Editing a nanobody against a DNA starvation/stationary phase protection protein

The target is the DNA starvation/stationary phase protection protein from Mycoplasmatota: MNQTIEALNRQVADFGVLYVKLHNYHWLVNGPQFYQLHMLFEKLYDETAERLDEIAERILQIGGVPLASLKEFLARTALLEARGNETPIEMINQTIYDFTTVNEGVRASLKTAQAEGDENTVDLLIGISRSLEKHLWMLGALEK

The starting binder is a nanobody, numbered sequentially along its chain: EVQLVESGGGLVQAGGSLRLSCVASGITLENSYVAWYRQPPGNERDWVATIYGDLIRYADSVKGRFTVSRDNAKNTLYLQMNSLEPEDTATYYCWDAKENIWGQGTLVTVSS

Predicted structure:
């Protein structure tokens, strides 16, 4: 449980930063794909907020304390923040890179939870990983 | 085809230093989102540092001790590890986010 709590808090930090980053893209995207990307980034940050809440509440359920401030998120995340001047193609690529980075963390946390016998956390993380992989496939097709 | 090859691992005393290299082919590291990870014995891979263009981030556990640098002419990423501790013992991997490709890893053992 102790290693699982620490592992999940890295995802809390990543999803917290990702939430803000996807809002940046939602607000600033322009060009011929505006409607598609504006709506896509909104869908993604809504899902990100849902995932953040699920993971934070799972931490509480197993006796931990989730990270819950922007300072803590920035201190622990593996993600880079948005620069604020990305082109639409750069936004797509950054989202691919971020989702790949987050999924690697999710997969590592899944194995930690397996090793500690926490099957309910494993089930949660499998669902999150599957969703990230579906988005990565769709984003990859969009980048081409 | 993207390939990443790590080298420079070995045995080092606590407090010592070591420099790892990751030579890339099939990508240009200057424009790539790449990272160092490490896998301690019996544990899962942990994120160490990311570099993308001029942007670099480090895990809290290595800040102030590890430095990432890139030699664009040699298409090589470096990890300078100073003030090594036994807890730094791990296989170190270079990773490319775009292709989701890992190098083979290089083992670092820090003895007390």
């Amino acid at each position: 449980m102790n290693q699982t709590i620490e592992a999940l808090n890295r995802q809390v930090a990543d999803f917290g930063v990702l939430y803000v980053k996807l809002h940046n893209y939602h607000w600033l995207v322009n060009g011929p794909q505006f409607y598609q990307l504006h709506m896509l980034f909104e869908k993604l940050y809504d899902e990100t907020a849902e995932r953040l809440d699920e993971i934070a509440e799972r931490i509480l359920q197993i006796g931990g304390v989730p990270l819950a401030s922007l300072k803590e998120f920035l201190a622990r995340t593996a993600l880079l923040e948005a620069r604020g001047n990305e082109t639409p193609i750069e936004m797509i690529n950054q989202t691919i890179y971020d989702f790949t980075t987050v999924n690697e963390g999710v997969r590592a946390s899944l194995k930690t939870a397996q090793a500690e016998g926490d099957e309910n956390t494993v089930d949660l993380l499998i669902g999150i990983s599957r969703s990230l992989e579906k988005h990565l496939w769709m984003l990859g097709a969009l980048e081409k | 085809e993207v390939q990443l090859v790590e080298s420079g691992g070995g045995l080092v005393q606590a407090g010592g230093s070591l420099r790892l290299s990751c030579v890339a082919s099939g990508i240009t590291l200057e424009n790539s989102y790449v990272a160092w990870y490490r896998q301690p014995p019996g544990n899962e891979r942990d994120w160490v540092a990311t570099i993308y263009g001029d942007l670099i981030r480090y895990a809290d556990s290595v800040k102030g001790r590890f430095t990432v640098s890139r030699d664009n002419a040699k298409n090589t990423l470096y990890l300078q590890m100073n003030s090594l501790e036994p807890e730094d013992t791990a296989t170190y991997y270079c990773w490319d986010a775009k292709e989701n490709i890992w190098g083979q890893g290089t083992l670092v053992t820090v003895s007390s």

Every structure and outcome here is a computed prediction, with no laboratory measurement behind it.

1. The starting design is the first parent, which stays in place until a variant improves on it. Its Tyr33, in CDR1, rests against target Leu80 and Tyr97, and its Ala97, in CDR3, touches the same tyrosine. Are Y33K and A97I together favourable or unfavourable for binding? Strongly unfavourable, by prediction. The variant finds no reliable position on the target. Replacing a ring with a charge could be responsible, as could crowding by isoleucine, but the two effects cannot be separated.

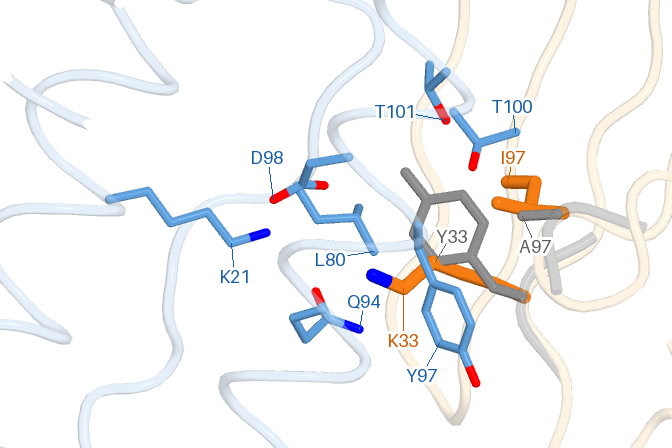
Y33K and A97I are overlaid on the parent's pose near target Leu80 and Tyr97, with old side chains gray, new ones orange and target residues blue. Throughout, dashed lines are the polar contacts of just the one model drawn; the text goes by what most predictions agree on, which may be fewer bonds.

2. Binder Arg57, in CDR2, hydrogen-bonds to the backbone of target Leu74, Thr77 and Leu79 and lies against Thr77 and Leu80. Binder Asn100 touches target Thr100. Can R57Y with N100R be regarded as beneficial? No, the pair is predicted to be highly detrimental, and no dependable complex emerges. A rigid tyrosine probably cannot reproduce arginine's bonds to the backbone, although N100R may share the blame.

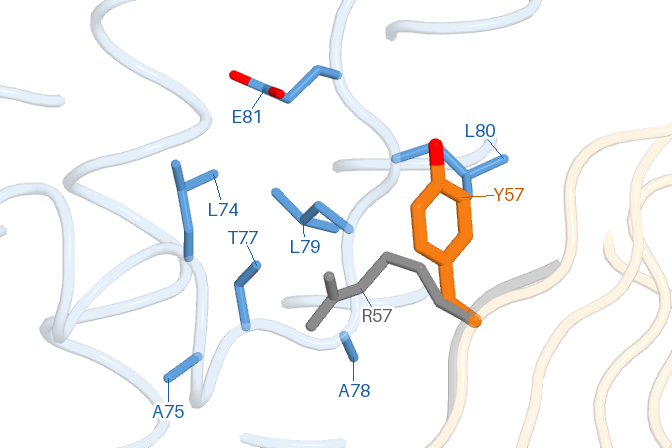
R57Y is overlaid on the parent's pose beside target Leu74, Thr77, Leu79 and Leu80.

3. Y52R replaces a CDR2 tyrosine that sits against target Leu80, Gln94 and Tyr97. Is binding tighter, looser or the same? Much looser, as computed. The placement is too uncertain to reveal new contacts, but this partly hydrophobic patch plausibly suits an aromatic ring better than a flexible, charged side chain.

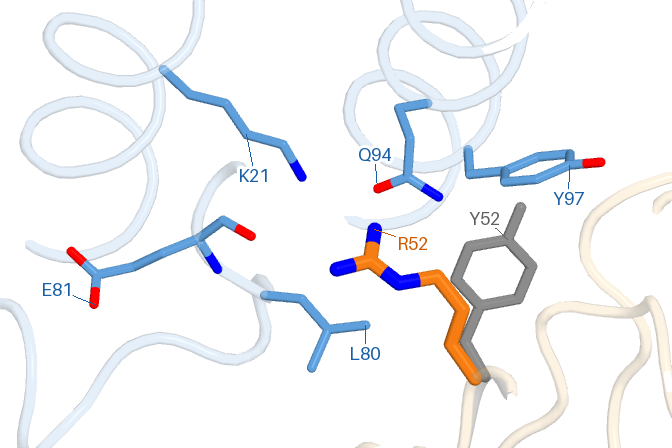
Y52R is shown on the parent's pose with target Leu80, Gln94 and Tyr97.

4. Y52L and R57Y alter both the binder's ring on target Leu80, Gln94 and Tyr97 and its arginine bonded to the backbone of target Leu74, Thr77 and Leu79. Is the combination favourable or unfavourable? The prediction is very unfavourable, with no clear binding arrangement. Both variants containing R57Y fare badly, which casts suspicion on that edit without isolating it.

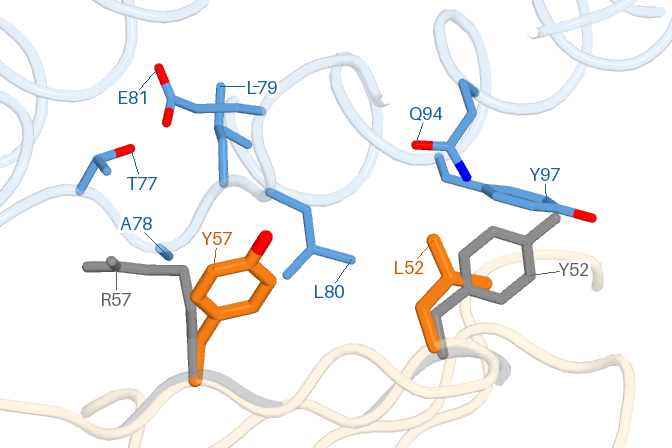
Y52L and R57Y are laid onto the parent's pose near target Thr77, Leu80, Gln94 and Tyr97.

5. Binder Lys98, in CDR3, leans on target Tyr97 and forms a salt bridge with target Glu143. Does K98R benefit engagement of the target? No, it is modelled as severely detrimental, and the binder's position becomes uncertain. The charge is unchanged, so the parent's contacts do not explain the loss. Arginine's broader tip may simply fit less well.

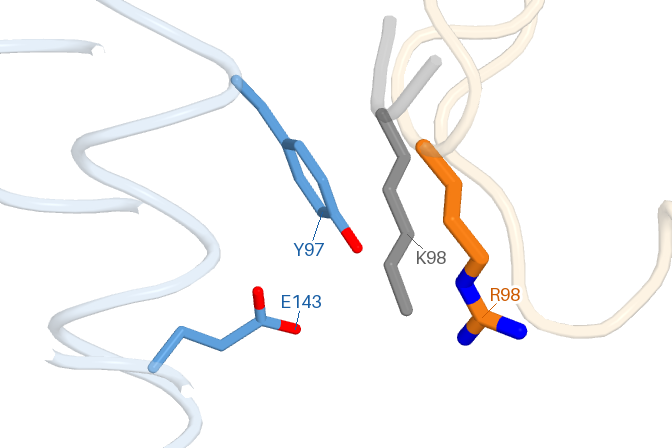
K98R appears on the parent's pose with target Tyr97 and Glu143.

6. Binder Leu55, in CDR2, contacts target Leu80 and Arg83. What is the verdict on L55R: tighter, looser or the same? Far looser binding is predicted, with no trustworthy placement. A positive charge near target Arg83 and binder Arg57 may be hard to accommodate in this parent, though that is only an inference.

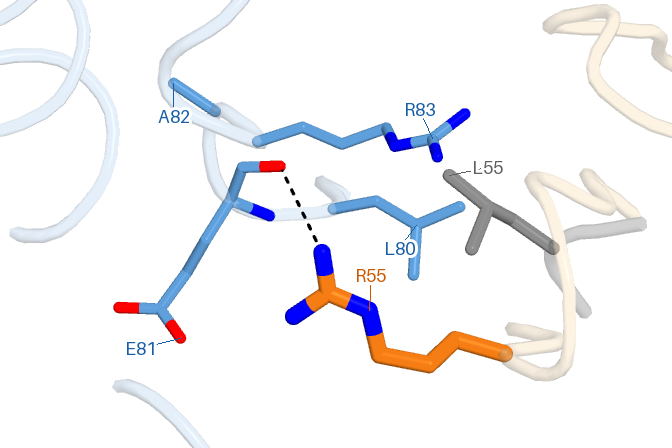
L55R is shown with target Leu80, Glu81, Ala82 and Arg83.

7. Binder Trp95, in CDR3, covers Thr100 and Thr101 on a target helix. Is W95L favourable or unfavourable for binding? Unfavourable, according to the prediction. Leu95 keeps no lasting contact with the target, and a new hydrogen bond from binder Tyr33 to target Asp98 does not make up the difference. Leucine seems too small to span the gap that tryptophan fills.

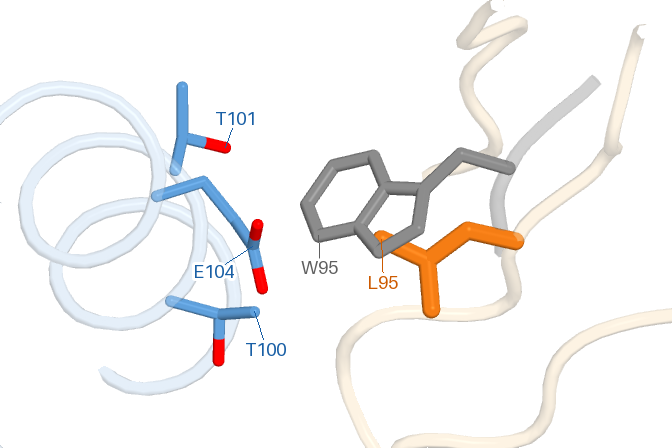
W95L is shown with target Thr100, Thr101 and Glu104.

8. Y33N puts a small amide in place of the binder ring that meets target Leu80 and Tyr97. Can it be counted as beneficial? No, its computed effect is strongly detrimental, leaving no well-defined complex. Asparagine probably gives up the ring's packing without reaching far enough to make a useful contact in return.

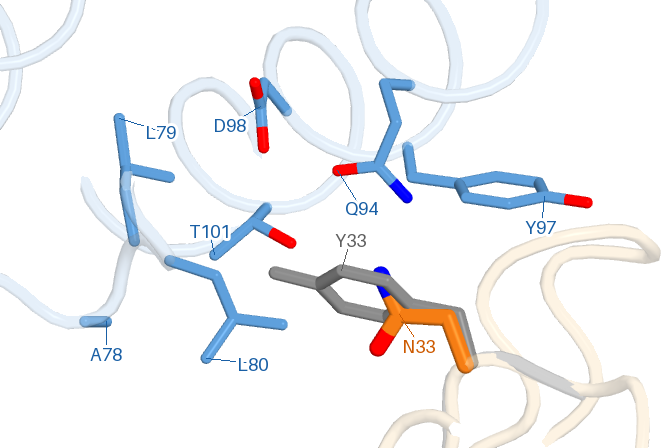
Y33N is overlaid on the parent's pose near target Leu80, Gln94 and Tyr97.

9. A97V adds two methyl groups to the binder alanine that touches target Tyr97. Should we expect tighter, looser or unchanged binding? Much tighter, by prediction, and this variant becomes the parent. Val97 reaches both Tyr97 and Thr100 of the target, apparently filling spare room against the helix. Elsewhere, binder Asp60 gains contact with target Ala75, while binder Arg57 loses its bond to the target Leu79 backbone and binder Asn100 leaves target Thr100.

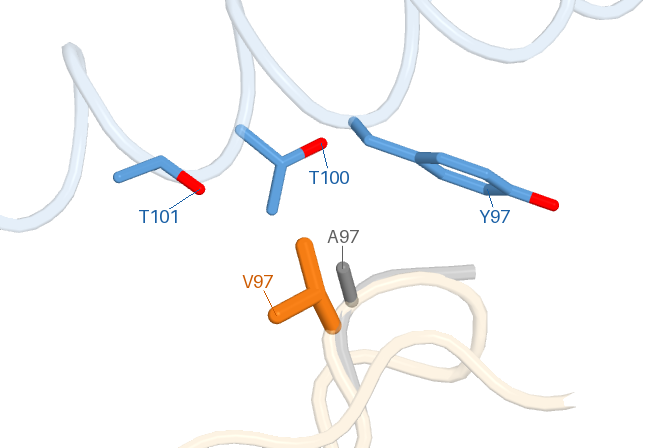
A97V is shown with target Tyr97, Thr100 and Thr101.

10. In the new parent, Tyr33 still lies on target Leu80 and Tyr97, and Val97 on target Tyr97 and Thr100. Are Y33L and V97S favourable or unfavourable? They are predicted to be very unfavourable, and the binder cannot be placed with confidence. Small, polar serine probably surrenders the packing that valine supplies, while the leucine's share in the loss is unknown.

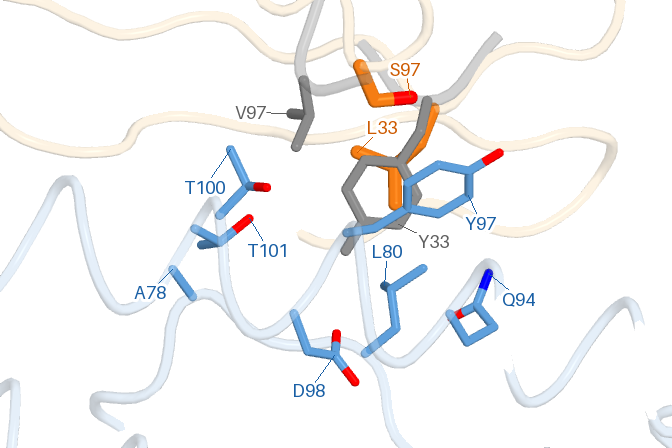
Y33L and V97S are laid onto the parent's pose beside target Leu80, Tyr97 and Thr100.

11. Y33D exchanges the binder tyrosine on target Leu80 and Tyr97 for an acid. Is that beneficial for engagement? No, it is computed to be highly detrimental, with no settled binding geometry. Aspartate is as short as asparagine, and its negative charge may also be unwelcome near target Asp98.

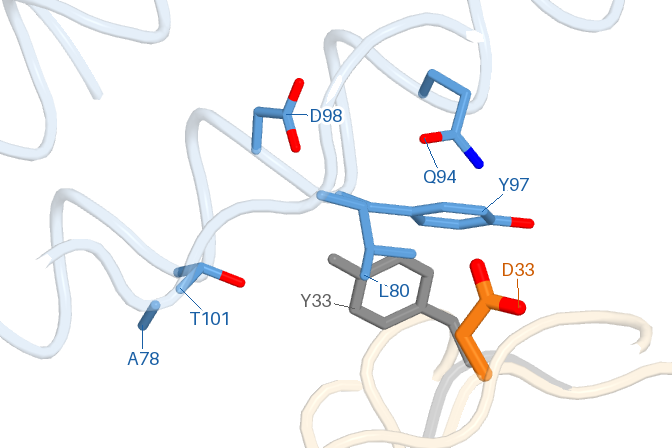
Y33D appears on the parent's pose with target Leu80, Tyr97 and Asp98.

12. Y33Q replaces the same binder tyrosine, against target Leu80 and Tyr97, with glutamine. Tighter, looser or the same? Tighter, as modelled, so Gln33 joins Val97 in the parent. It hydrogen-bonds to target Gln94 while staying against target Tyr97. Binder Tyr37 and Thr50 also gain contact with target Glu104 and Leu80 respectively, and binder Asp46 forms a salt bridge with target Arg76. Glutamine is one methylene longer than asparagine, which likely lets its amide reach a partner.

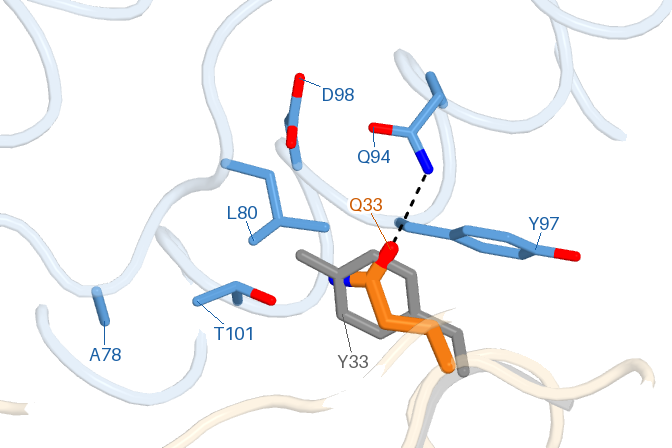
Y33Q is shown with target Leu80, Gln94 and Tyr97.

13. Binder Asn31 in CDR1 and Glu99 in CDR3 make no persistent contact with the target. Are N31K and E99D favourable or unfavourable? Neither; the prediction looks neutral, and the edits are not kept. The new side chains do not engage the target either, which probably explains the result. The salt bridge from binder Asp46 to target Arg76 disappears at no evident cost.

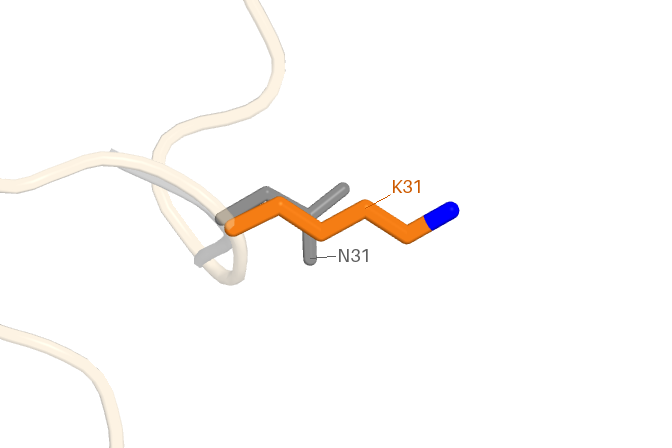
N31K is shown with no target residue near enough to be drawn.

14. Binder Thr28, in CDR1, has no stable target contact, whereas Tyr52 meets target Leu80, Gln94 and Tyr97. Can T28I with Y52R be regarded as beneficial? No, the predicted effect is strongly detrimental. Ile28 remains unengaged. Arg52 keeps contact with target Leu80 and hydrogen-bonds to Gln94, but it leaves Tyr97 and brings its charge close to target Arg83. Binder Tyr37 also loses target Glu104. Repulsion and lost ring packing are the likely causes, consistent with the earlier result for Y52R alone.

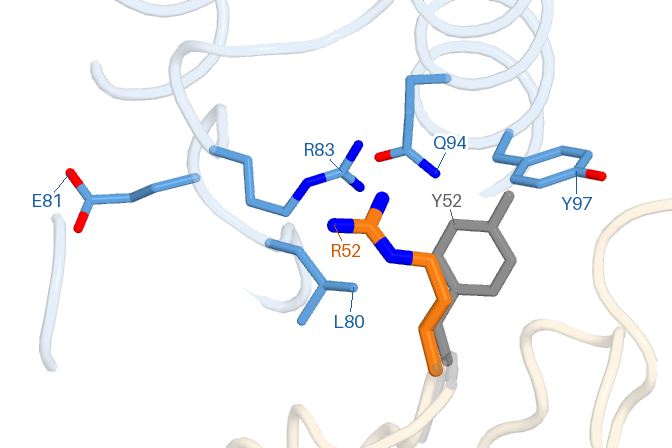
Y52R is shown with target Leu80, Arg83, Gln94 and Tyr97.

15. Binder Gln33 bonds to target Gln94 and touches target Tyr97, which in this parent is also the only steady partner of binder Lys98. Do Q33T and K98V make binding tighter, looser or the same? Much looser, by computation, and no convincing complex forms. Both replacements are short and branched and may fail to reach those partners, but neither is tested alone.

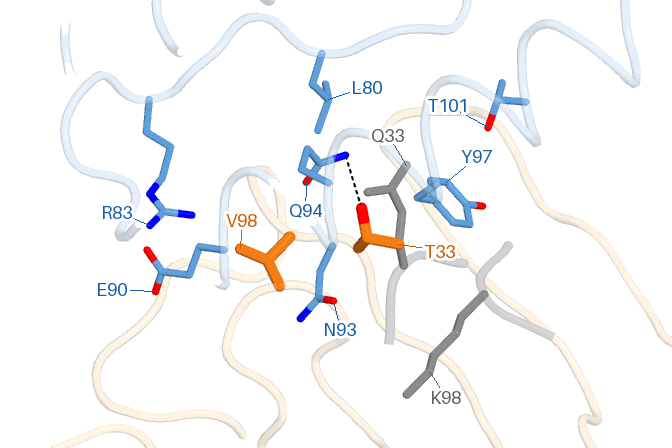
Q33T and K98V are shown with target Leu80, Gln94 and Tyr97.

16. Binder Leu55 now rests on target Arg83, while binder Arg57 touches target Leu80 and bonds to the backbone of Leu74, Thr77 and, once again, Leu79. Are L55R and R57K together favourable or unfavourable? Favourable, by prediction, and both pass into the parent. Arg55 lies against target Leu80 and hydrogen-bonds to the backbone of Glu81. Lys57 keeps the old contacts except the Leu79 bond, and binder Asp46 loses its salt bridge with target Arg76. Since L55R alone fares badly in variant 6, context appears to matter: the slimmer lysine may make room for it, or the inherited Gln33 and Val97 may help.

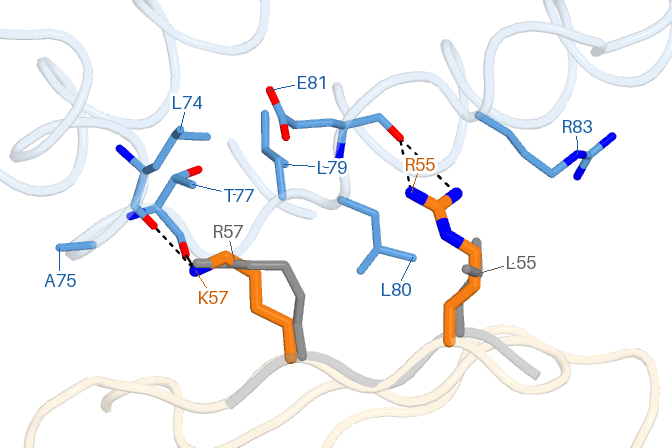
L55R and R57K are shown with target Leu74, Thr77, Leu80 and Glu81.

17. Binder Arg55 engages target Leu80 and the Glu81 backbone, and binder Val97 sits against target Tyr97 and Thr100. Are R55E and V97N beneficial for engagement? No, they are predicted to be very detrimental. Glu55 only grazes target Leu80, Glu81 and Arg83, and its side chain cannot donate the backbone bond. Asn97 retains valine's partners and adds hydrogen bonds to target Thr101 and the Tyr97 backbone, yet these may not repay the cost of removing water from an amide. Either edit could drive the loss.

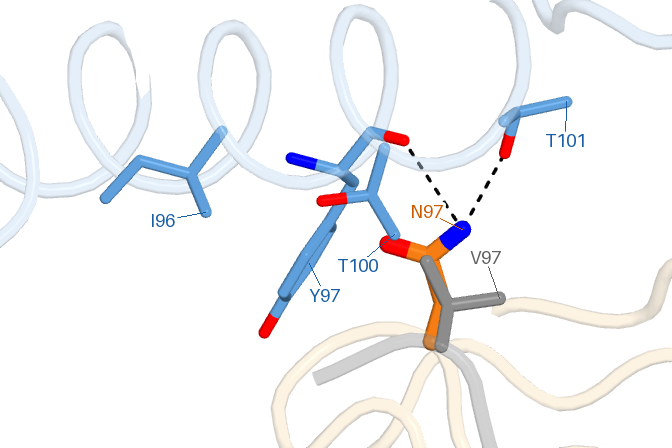
V97N is shown with target Ile96, Tyr97, Thr100 and Thr101.

The best design overall is variant 16, which carries Y33Q, L55R, R57K and A97V. Its interface is modelled with confidence, and it is predicted to bind far better than the starting design.

Its sequence is: EVQLVESGGGLVQAGGSLRLSCVASGITLENSQVAWYRQPPGNERDWVATIYGDRIKYADSVKGRFTVSRDNAKNTLYLQMNSLEPEDTATYYCWDVKENIWGQGTLVTVSS

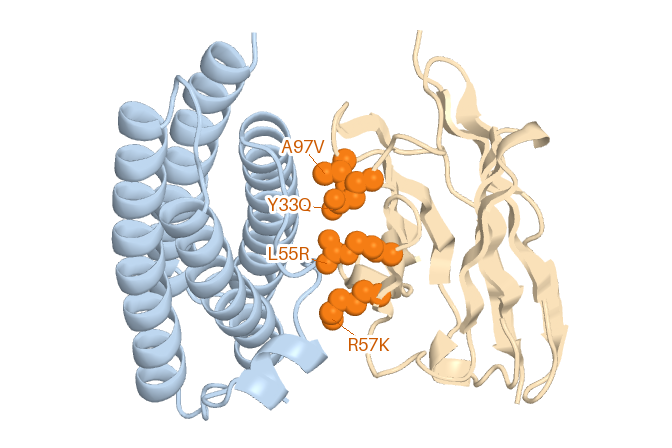
The final complex is shown with the target pale blue, the binder pale orange and the side chains changed from the start as orange spheres.

Against the target's helical face around Gln94, Tyr97, Thr100 and Thr101, the predictions favour closely fitted side chains. The binder does best with a large aromatic at position 95, a compact hydrophobic valine at 97 and lysine retained at 98. At 33 they favour glutamine, apparently long enough both to touch target Tyr97 and to bond with Gln94. The framework extends this surface, with binder Tyr37 and Trp102 on target Glu104 and binder Glu44 on target Ala108 and Lys111, although no edit tests these positions.

Along the target stretch from Leu74 to Glu81, the predictions favour packing around Leu80 and hydrogen bonds donated to the backbone. Binder Tyr52 supplies a ring, Arg55 and Lys57 together supply long donors, and the untested Trp47 lies against target Thr77 and Ala78. The pair at 55 and 57 is supported only as a pair, in a binder that already has Gln33 and Val97.

The predictions disfavour short polar residues at binder position 33, arginine at 52 or 98, and shrinking 95 to leucine. Tyrosine at 57, glutamate at 55 and polar residues at 97 are also suspect, though each appears only alongside another edit. Neither a conserved charge nor an extra hydrogen bond guarantees better predicted binding, so each edit is best judged together with its neighbours.